The target is a bAvd-like domain-containing protein from Cyanobacteriota.

Target sequence: MEELPIIQKTYDLIKWYIPILTRLPKIHKFTLGDRMTNQLYDLLEGLLVARYRQEKLSVLEPLKSIIDILKYQTRILFEFNLIPIHRYEYAGKLINEIGVDLGGWIKQQSNYQKSVKN

Starting minibinder: NIEDEEDALYWAVFMTVANIAIKNAPKLKAKVAEKKGLTSSSDISTAYAEYASAVEFKAQDIYEALIDNGMSAQEAYEKGVEYGRSEIEKYLQ

Predicted complex (target, then binder):
């Protein structure tokens, strides 16, 4: 079975971003870098848990905050000159695409939940 | 100390190669669009970012390998930057 697109995109983002974060200068690596690493893994783990849960909204909805946090953390990296413009634009695009997929999954589950409760 | 210099030059390799990619961004975008048959601005920007990131990562990997084999940090920096410069120049030719 092929992996869900949102999970594949999140895995691909992690593969690209982790080498960047682990190679930041020490002052940022063990602060912002560690925070972002935790957010990335929490996002992937939340999406994986949602696959197994019958009721998915309680797992999916908090992930929207992680998406927003990652967007701001990426902006901080750029404004501190820790990533160049092409990495900033690329990360922004990937995070946004994952956010769109997450919003769609939440909408699908909201519609299902309403129809069942009737 | 030695570790601080190695860390600083590791970062400098990346910054120098990234600046070369930024300086050549219009040409690099045109080249990736041509090579990959891309017409969308979004797809072109993505392909450019992937190419630039790959060159930058490889330059840092070269730096680290040379350090691990006992080369001085200054010499390893010069080799990493030369890889990045040469790779971009060849890609544009």

All structures and binding outcomes described here are predicted by computation, and none has been measured.

With phenylalanine in place of Trp11 and methionine in place of Ser53, the design is predicted to be a superior binder. On the binder's first helix, the smaller ring keeps the target's Pro25 and Leu82 but gives up Leu24. On the second helix, where serine scarcely reached the target, methionine rests against its Trp16, Ile20 and Arg87. Filling this space plausibly helps, although the two effects cannot be separated. This design becomes the parent, on which further substitutions are made and judged.

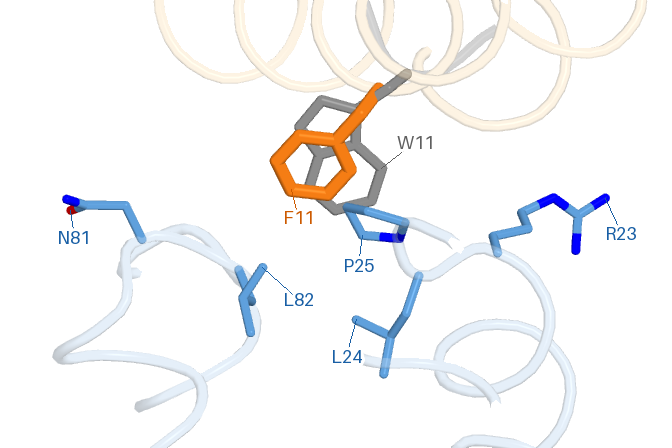
Phenylalanine in place of Trp11 near target Leu24, Pro25 and Leu82, with the old side chain gray, the new one orange and target residues blue. In every panel, a dashed line is a polar contact in that particular model; a bond that most other predictions lack is treated as absent in the text.

Under a variant with aspartate in place of Ser42 and phenylalanine in place of Thr46, interaction is predicted to be strongly disfavoured. In the parent's second helix, Ser42 grazes target Lys93 and Thr46 lies against target Tyr90. The variant has no reliably modelled binding position, so the cause is unresolved.

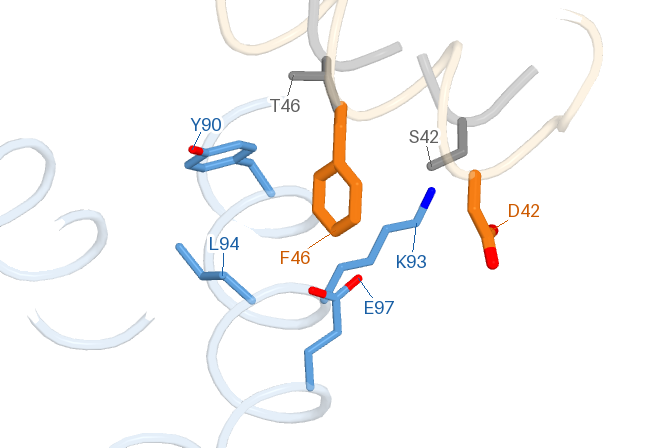
Aspartate in place of Ser42 and phenylalanine in place of Thr46, near target Tyr90 and Lys93.

When valine is put in place of Phe11 and leucine in place of Ala52, binding is expected to weaken. Valine reaches target Pro25 but not Leu82, while leucine meets target His86 as alanine did. Nearby contacts shift, with binder Tyr48 leaving that histidine. Either shorter reach or crowding could be responsible, and the parent stands.

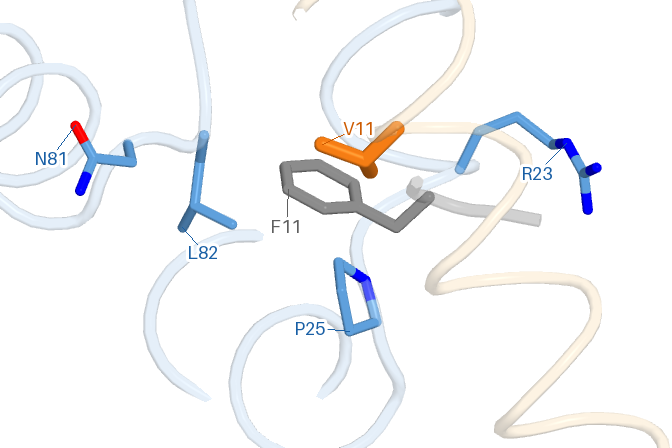
Valine in place of Phe11, near target Pro25 and Leu82.

With tryptophan in place of Gln60, on the second helix, the design is predicted to be a far inferior binder. Glutamine only brushed target Arg23, whereas tryptophan lies against both Arg23 and Ile20. Binder Met53 loses its own contact with that isoleucine, suggesting that the bulky ring disturbs existing packing.

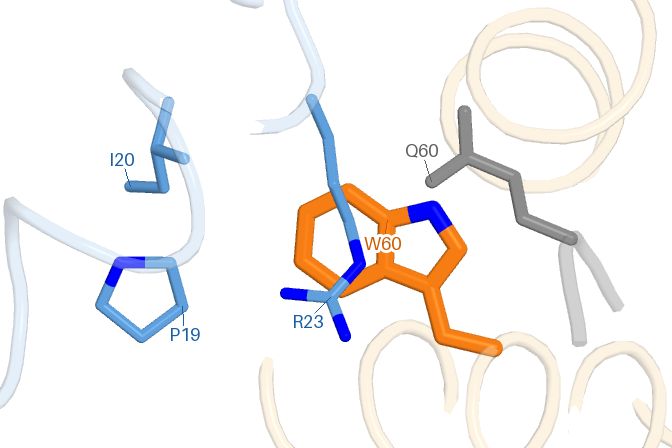
Tryptophan in place of Gln60, near target Pro19, Ile20 and Arg23.

In the round with phenylalanine in place of Tyr48 and tyrosine in place of Gln60, modelled interaction is strongly disfavoured. One substitution removes a hydroxyl from a ring touching target His86, and the other again puts an aromatic near target Arg23. No dependable complex emerges to show which matters.

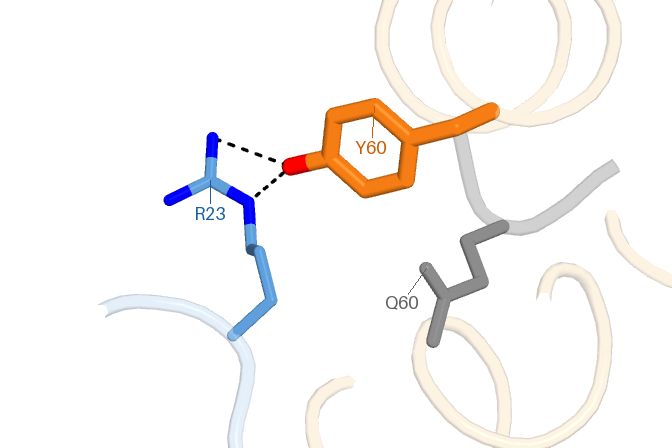
Tyrosine in place of Gln60, near target Arg23.

When tyrosine is put in place of Phe11, binding is expected to weaken greatly. The ring still meets target Pro25 and Leu82 and adds a hydrogen bond to the Leu82 backbone. However, binder Asp7 releases target Lys26, and binder Met53 leaves target Ile20. Accommodating the hydroxyl may shift the binder at a cost the new bond cannot repay.

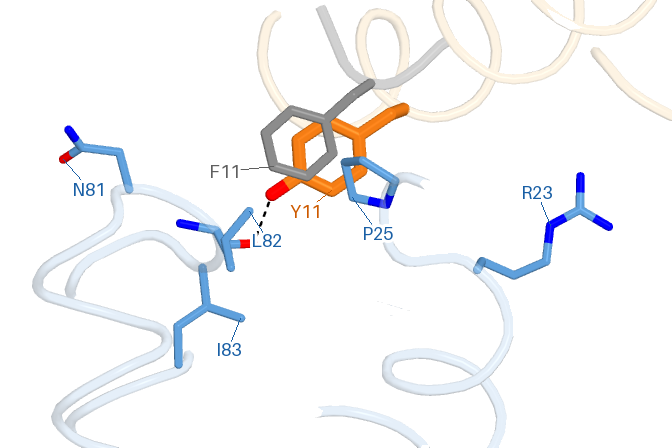
Tyrosine in place of Phe11, near target Pro25 and Leu82.

With valine in place of Thr46, the computed result is a far inferior binder. Valine, similar in shape but lacking the hydroxyl, keeps target Tyr90 and adds Lys93. No contact is lost, so the contacts do not explain the decline.

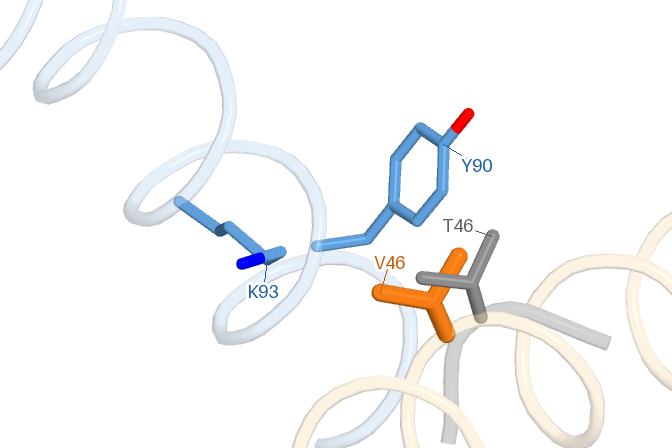
Valine in place of Thr46, near target Tyr90 and Lys93.

Under a variant with isoleucine in place of Phe11 and glutamate in place of Phe57, predicted interaction is heavily disfavoured. The substitutions remove one ring from target Pro25 and Leu82 and another, on the second helix, from target Pro19, Ile20 and Arg23. Lost packing is a possible cause, but there is no trustworthy structure to inspect.

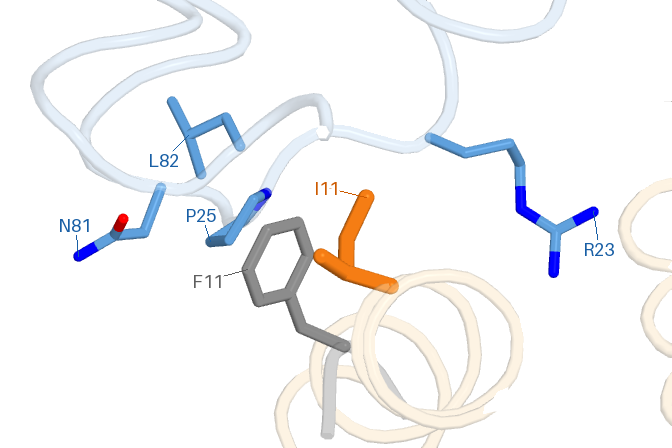
Isoleucine in place of Phe11, near target Pro25 and Leu82.

When valine is put in place of Ile22 and tyrosine in place of Ser42, binding is expected to weaken sharply. Valine shortens a first-helix side chain that touched target Ile85 and His86, while tyrosine adds bulk near target Lys93. The binder cannot be placed with confidence, and neither substitution is kept.

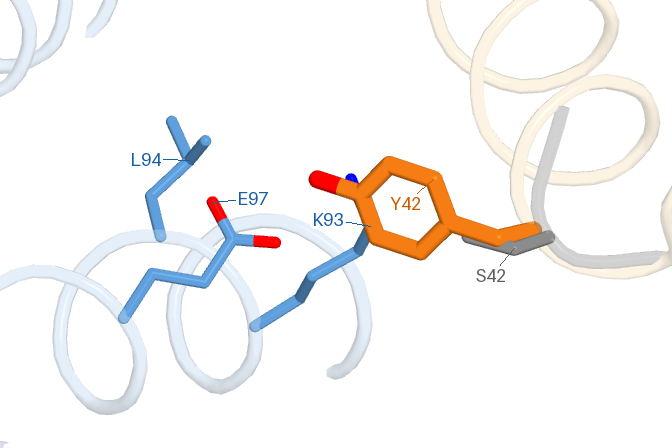
Tyrosine in place of Ser42, overlaid on the parent's pose near target Lys93, Leu94 and Glu97.

With isoleucine in place of Glu50, the design is predicted to be a much poorer binder. No convincing complex forms in the model. This second-helix glutamate only skims target Tyr90 in the parent, too slight a contact to account for the result.

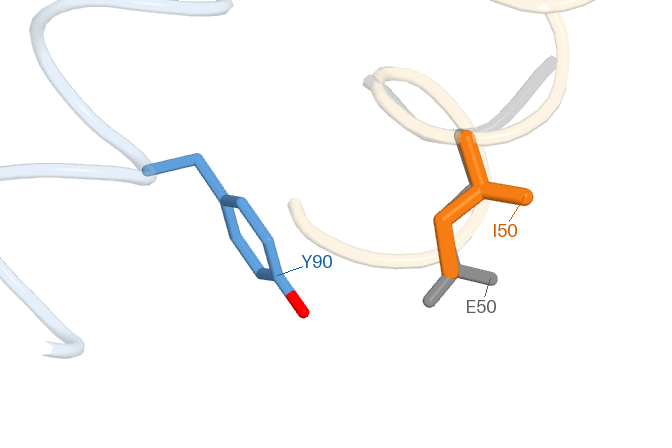
Isoleucine in place of Glu50, overlaid on the parent's pose near target Tyr90.

In the round with threonine in place of Met53 and asparagine in place of Phe57, predicted interaction is essentially unaffected. Threonine still touches target Trp16 and Ile20 and hydrogen-bonds to the tryptophan. Asparagine gives up target Pro19 and Ile20 but hydrogen-bonds to Arg87. Polar bonds seem to offset lost packing, and the parent is retained.

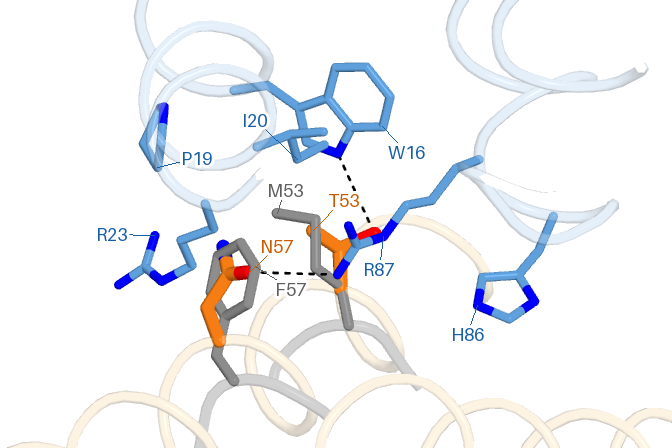
Threonine in place of Met53 and asparagine in place of Phe57, near target Trp16, Ile20, Arg23 and Arg87.

When methionine is put in place of Asp61, binding is expected to weaken greatly. The second-helix aspartate formed a salt bridge with target Arg23, which neutral methionine cannot supply. The variant yields no reliable complex, suggesting that this charge pair helps anchor the binder.

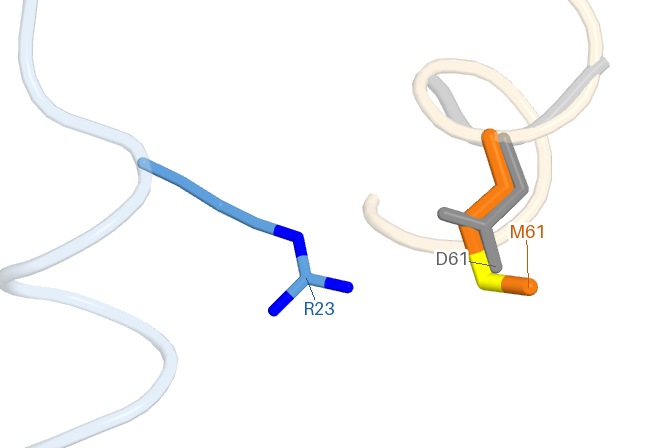
Methionine in place of Asp61, overlaid on the parent's pose near target Arg23.

With leucine in place of Tyr10, the design is predicted to be a superior binder. Leucine lies against target Arg23, as tyrosine did. Elsewhere, binder Asp4 forms a salt bridge with target Lys26 as binder Asp7 lets go. Binder Glu50 and Met53 settle against target Tyr90, though binder Ile22 leaves target Ile85. The smaller, helix-friendly side chain may let the binder seat better, and this design becomes the parent.

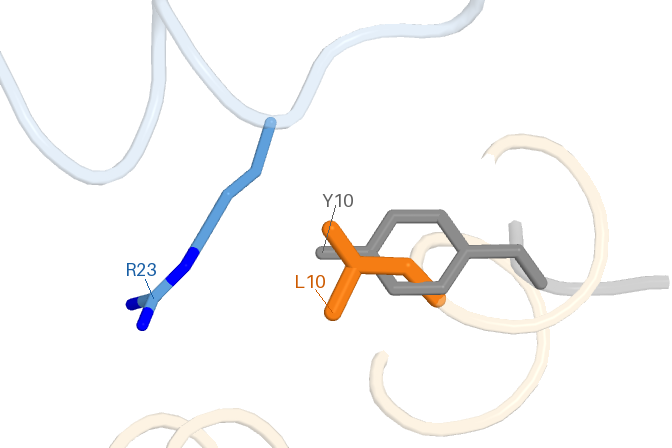
Leucine in place of Tyr10, near target Arg23.

Under a variant with lysine in place of Phe14 and arginine in place of Ile22, computed interaction is strongly disfavoured. The phenylalanine covered target Pro84 and Arg87, and the isoleucine met target His86. Positive charges probably suit this arginine-bearing patch poorly, although no credible complex is available to confirm it.

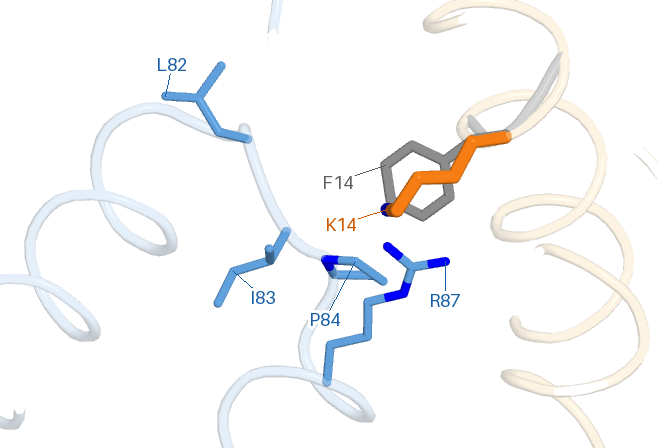
Lysine in place of Phe14, overlaid on the parent's pose near target Pro84 and Arg87.

When glutamine is put in place of Lys23 and phenylalanine in place of Tyr51, binding is expected to stay about the same. Neither binder position, on the first and second helix respectively, touches the target consistently before or after. The parent stands.

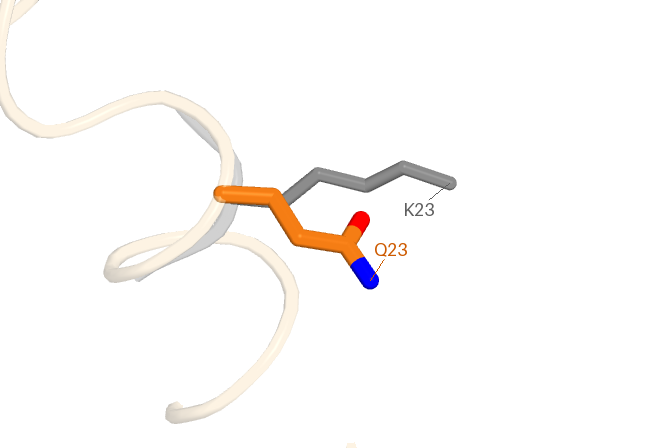
Glutamine in place of binder Lys23, with no target residue near enough to draw.

With aspartate in place of Phe57 and methionine in place of Gln60, the design is predicted to bind better. Aspartate trades the ring's packing against target Trp16, Ile20 and Arg87 for a salt bridge to Arg87. Methionine maintains contact with target Arg23, perhaps flexing where aromatic rings could not. Binder Met53 gains a backbone hydrogen bond to target Arg87 and binder Ile22 regains target Ile85, though target Tyr90 loses some contact. Both substitutions are carried forward, and neither can be credited alone.

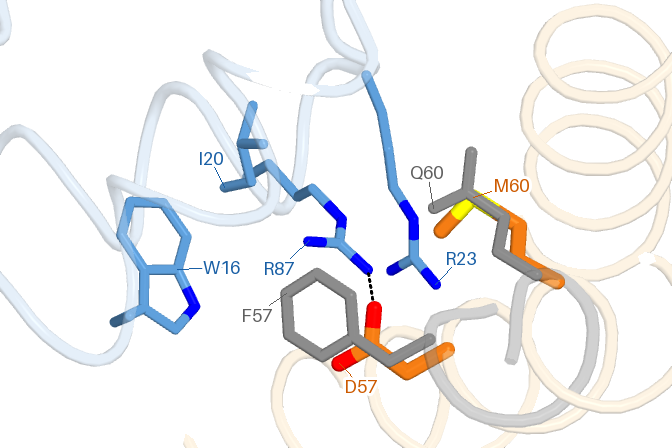
Aspartate in place of Phe57 and methionine in place of Gln60, near target Trp16, Ile20, Arg23 and Arg87.

In the round with threonine in place of Ala49, modelled interaction is largely unaffected. This second-helix position now rests against target His86 and Tyr90, which alanine hardly reached, but binder Tyr48 and Glu50 lose their respective contacts with them. Packing appears merely redistributed, and the substitution is not kept.

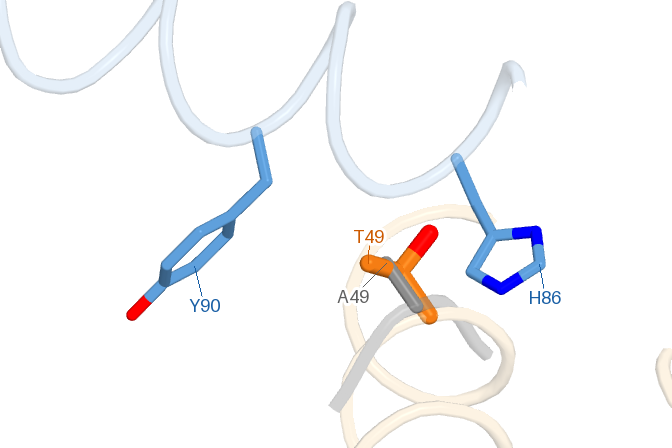
Threonine in place of Ala49, near target His86 and Tyr90.

The best design carries Leu10, Phe11, Met53, Asp57 and Met60. Its interface is confidently modelled, and it is predicted to bind far better than the starting design.

Final sequence: NIEDEEDALLFAVFMTVANIAIKNAPKLKAKVAEKKGLTSSSDISTAYAEYAMAVEDKAMDIYEALIDNGMSAQEAYEKGVEYGRSEIEKYLQ

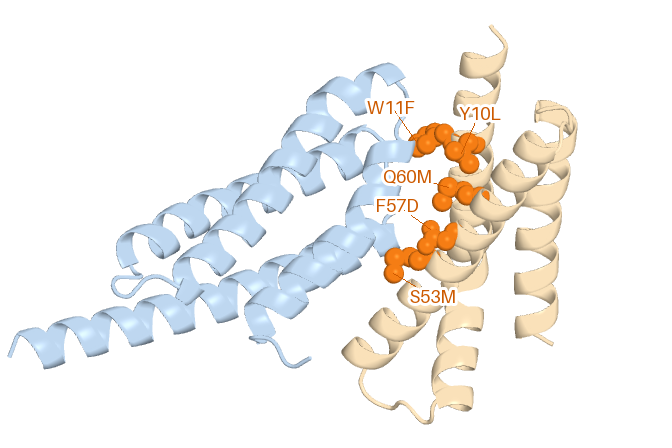
The final complex, with the target pale blue, the binder pale orange and side chains that differ from the start as orange spheres.

Against this target, the predictions favour nonpolar packing flanked by acidic side chains. On the binder's first helix, they favour Leu10 against target Arg23, Phe11 against target Pro25 and Leu82, and hydrophobic Phe14, Ala18 and Ile22 along target Pro84 to His86. On the second helix, flexible Met53 spans target Trp16, Arg87 and Tyr90, and Met60 meets target Arg23, although a polar pair at binder positions 53 and 57 is also tolerated. The binder's acids match the target's basic residues: Asp4 with Lys26, Glu56 and Asp57 with Arg87, and Asp61 and Glu64 with Arg23.

The predictions argue against tyrosine at binder position 11, large aromatics at 60, and nonpolar replacements for Thr46, Glu50 or Asp61. Branched aliphatic residues at 11 and positive charges at 14 and 22 also look unfavourable, though that evidence comes only from paired substitutions.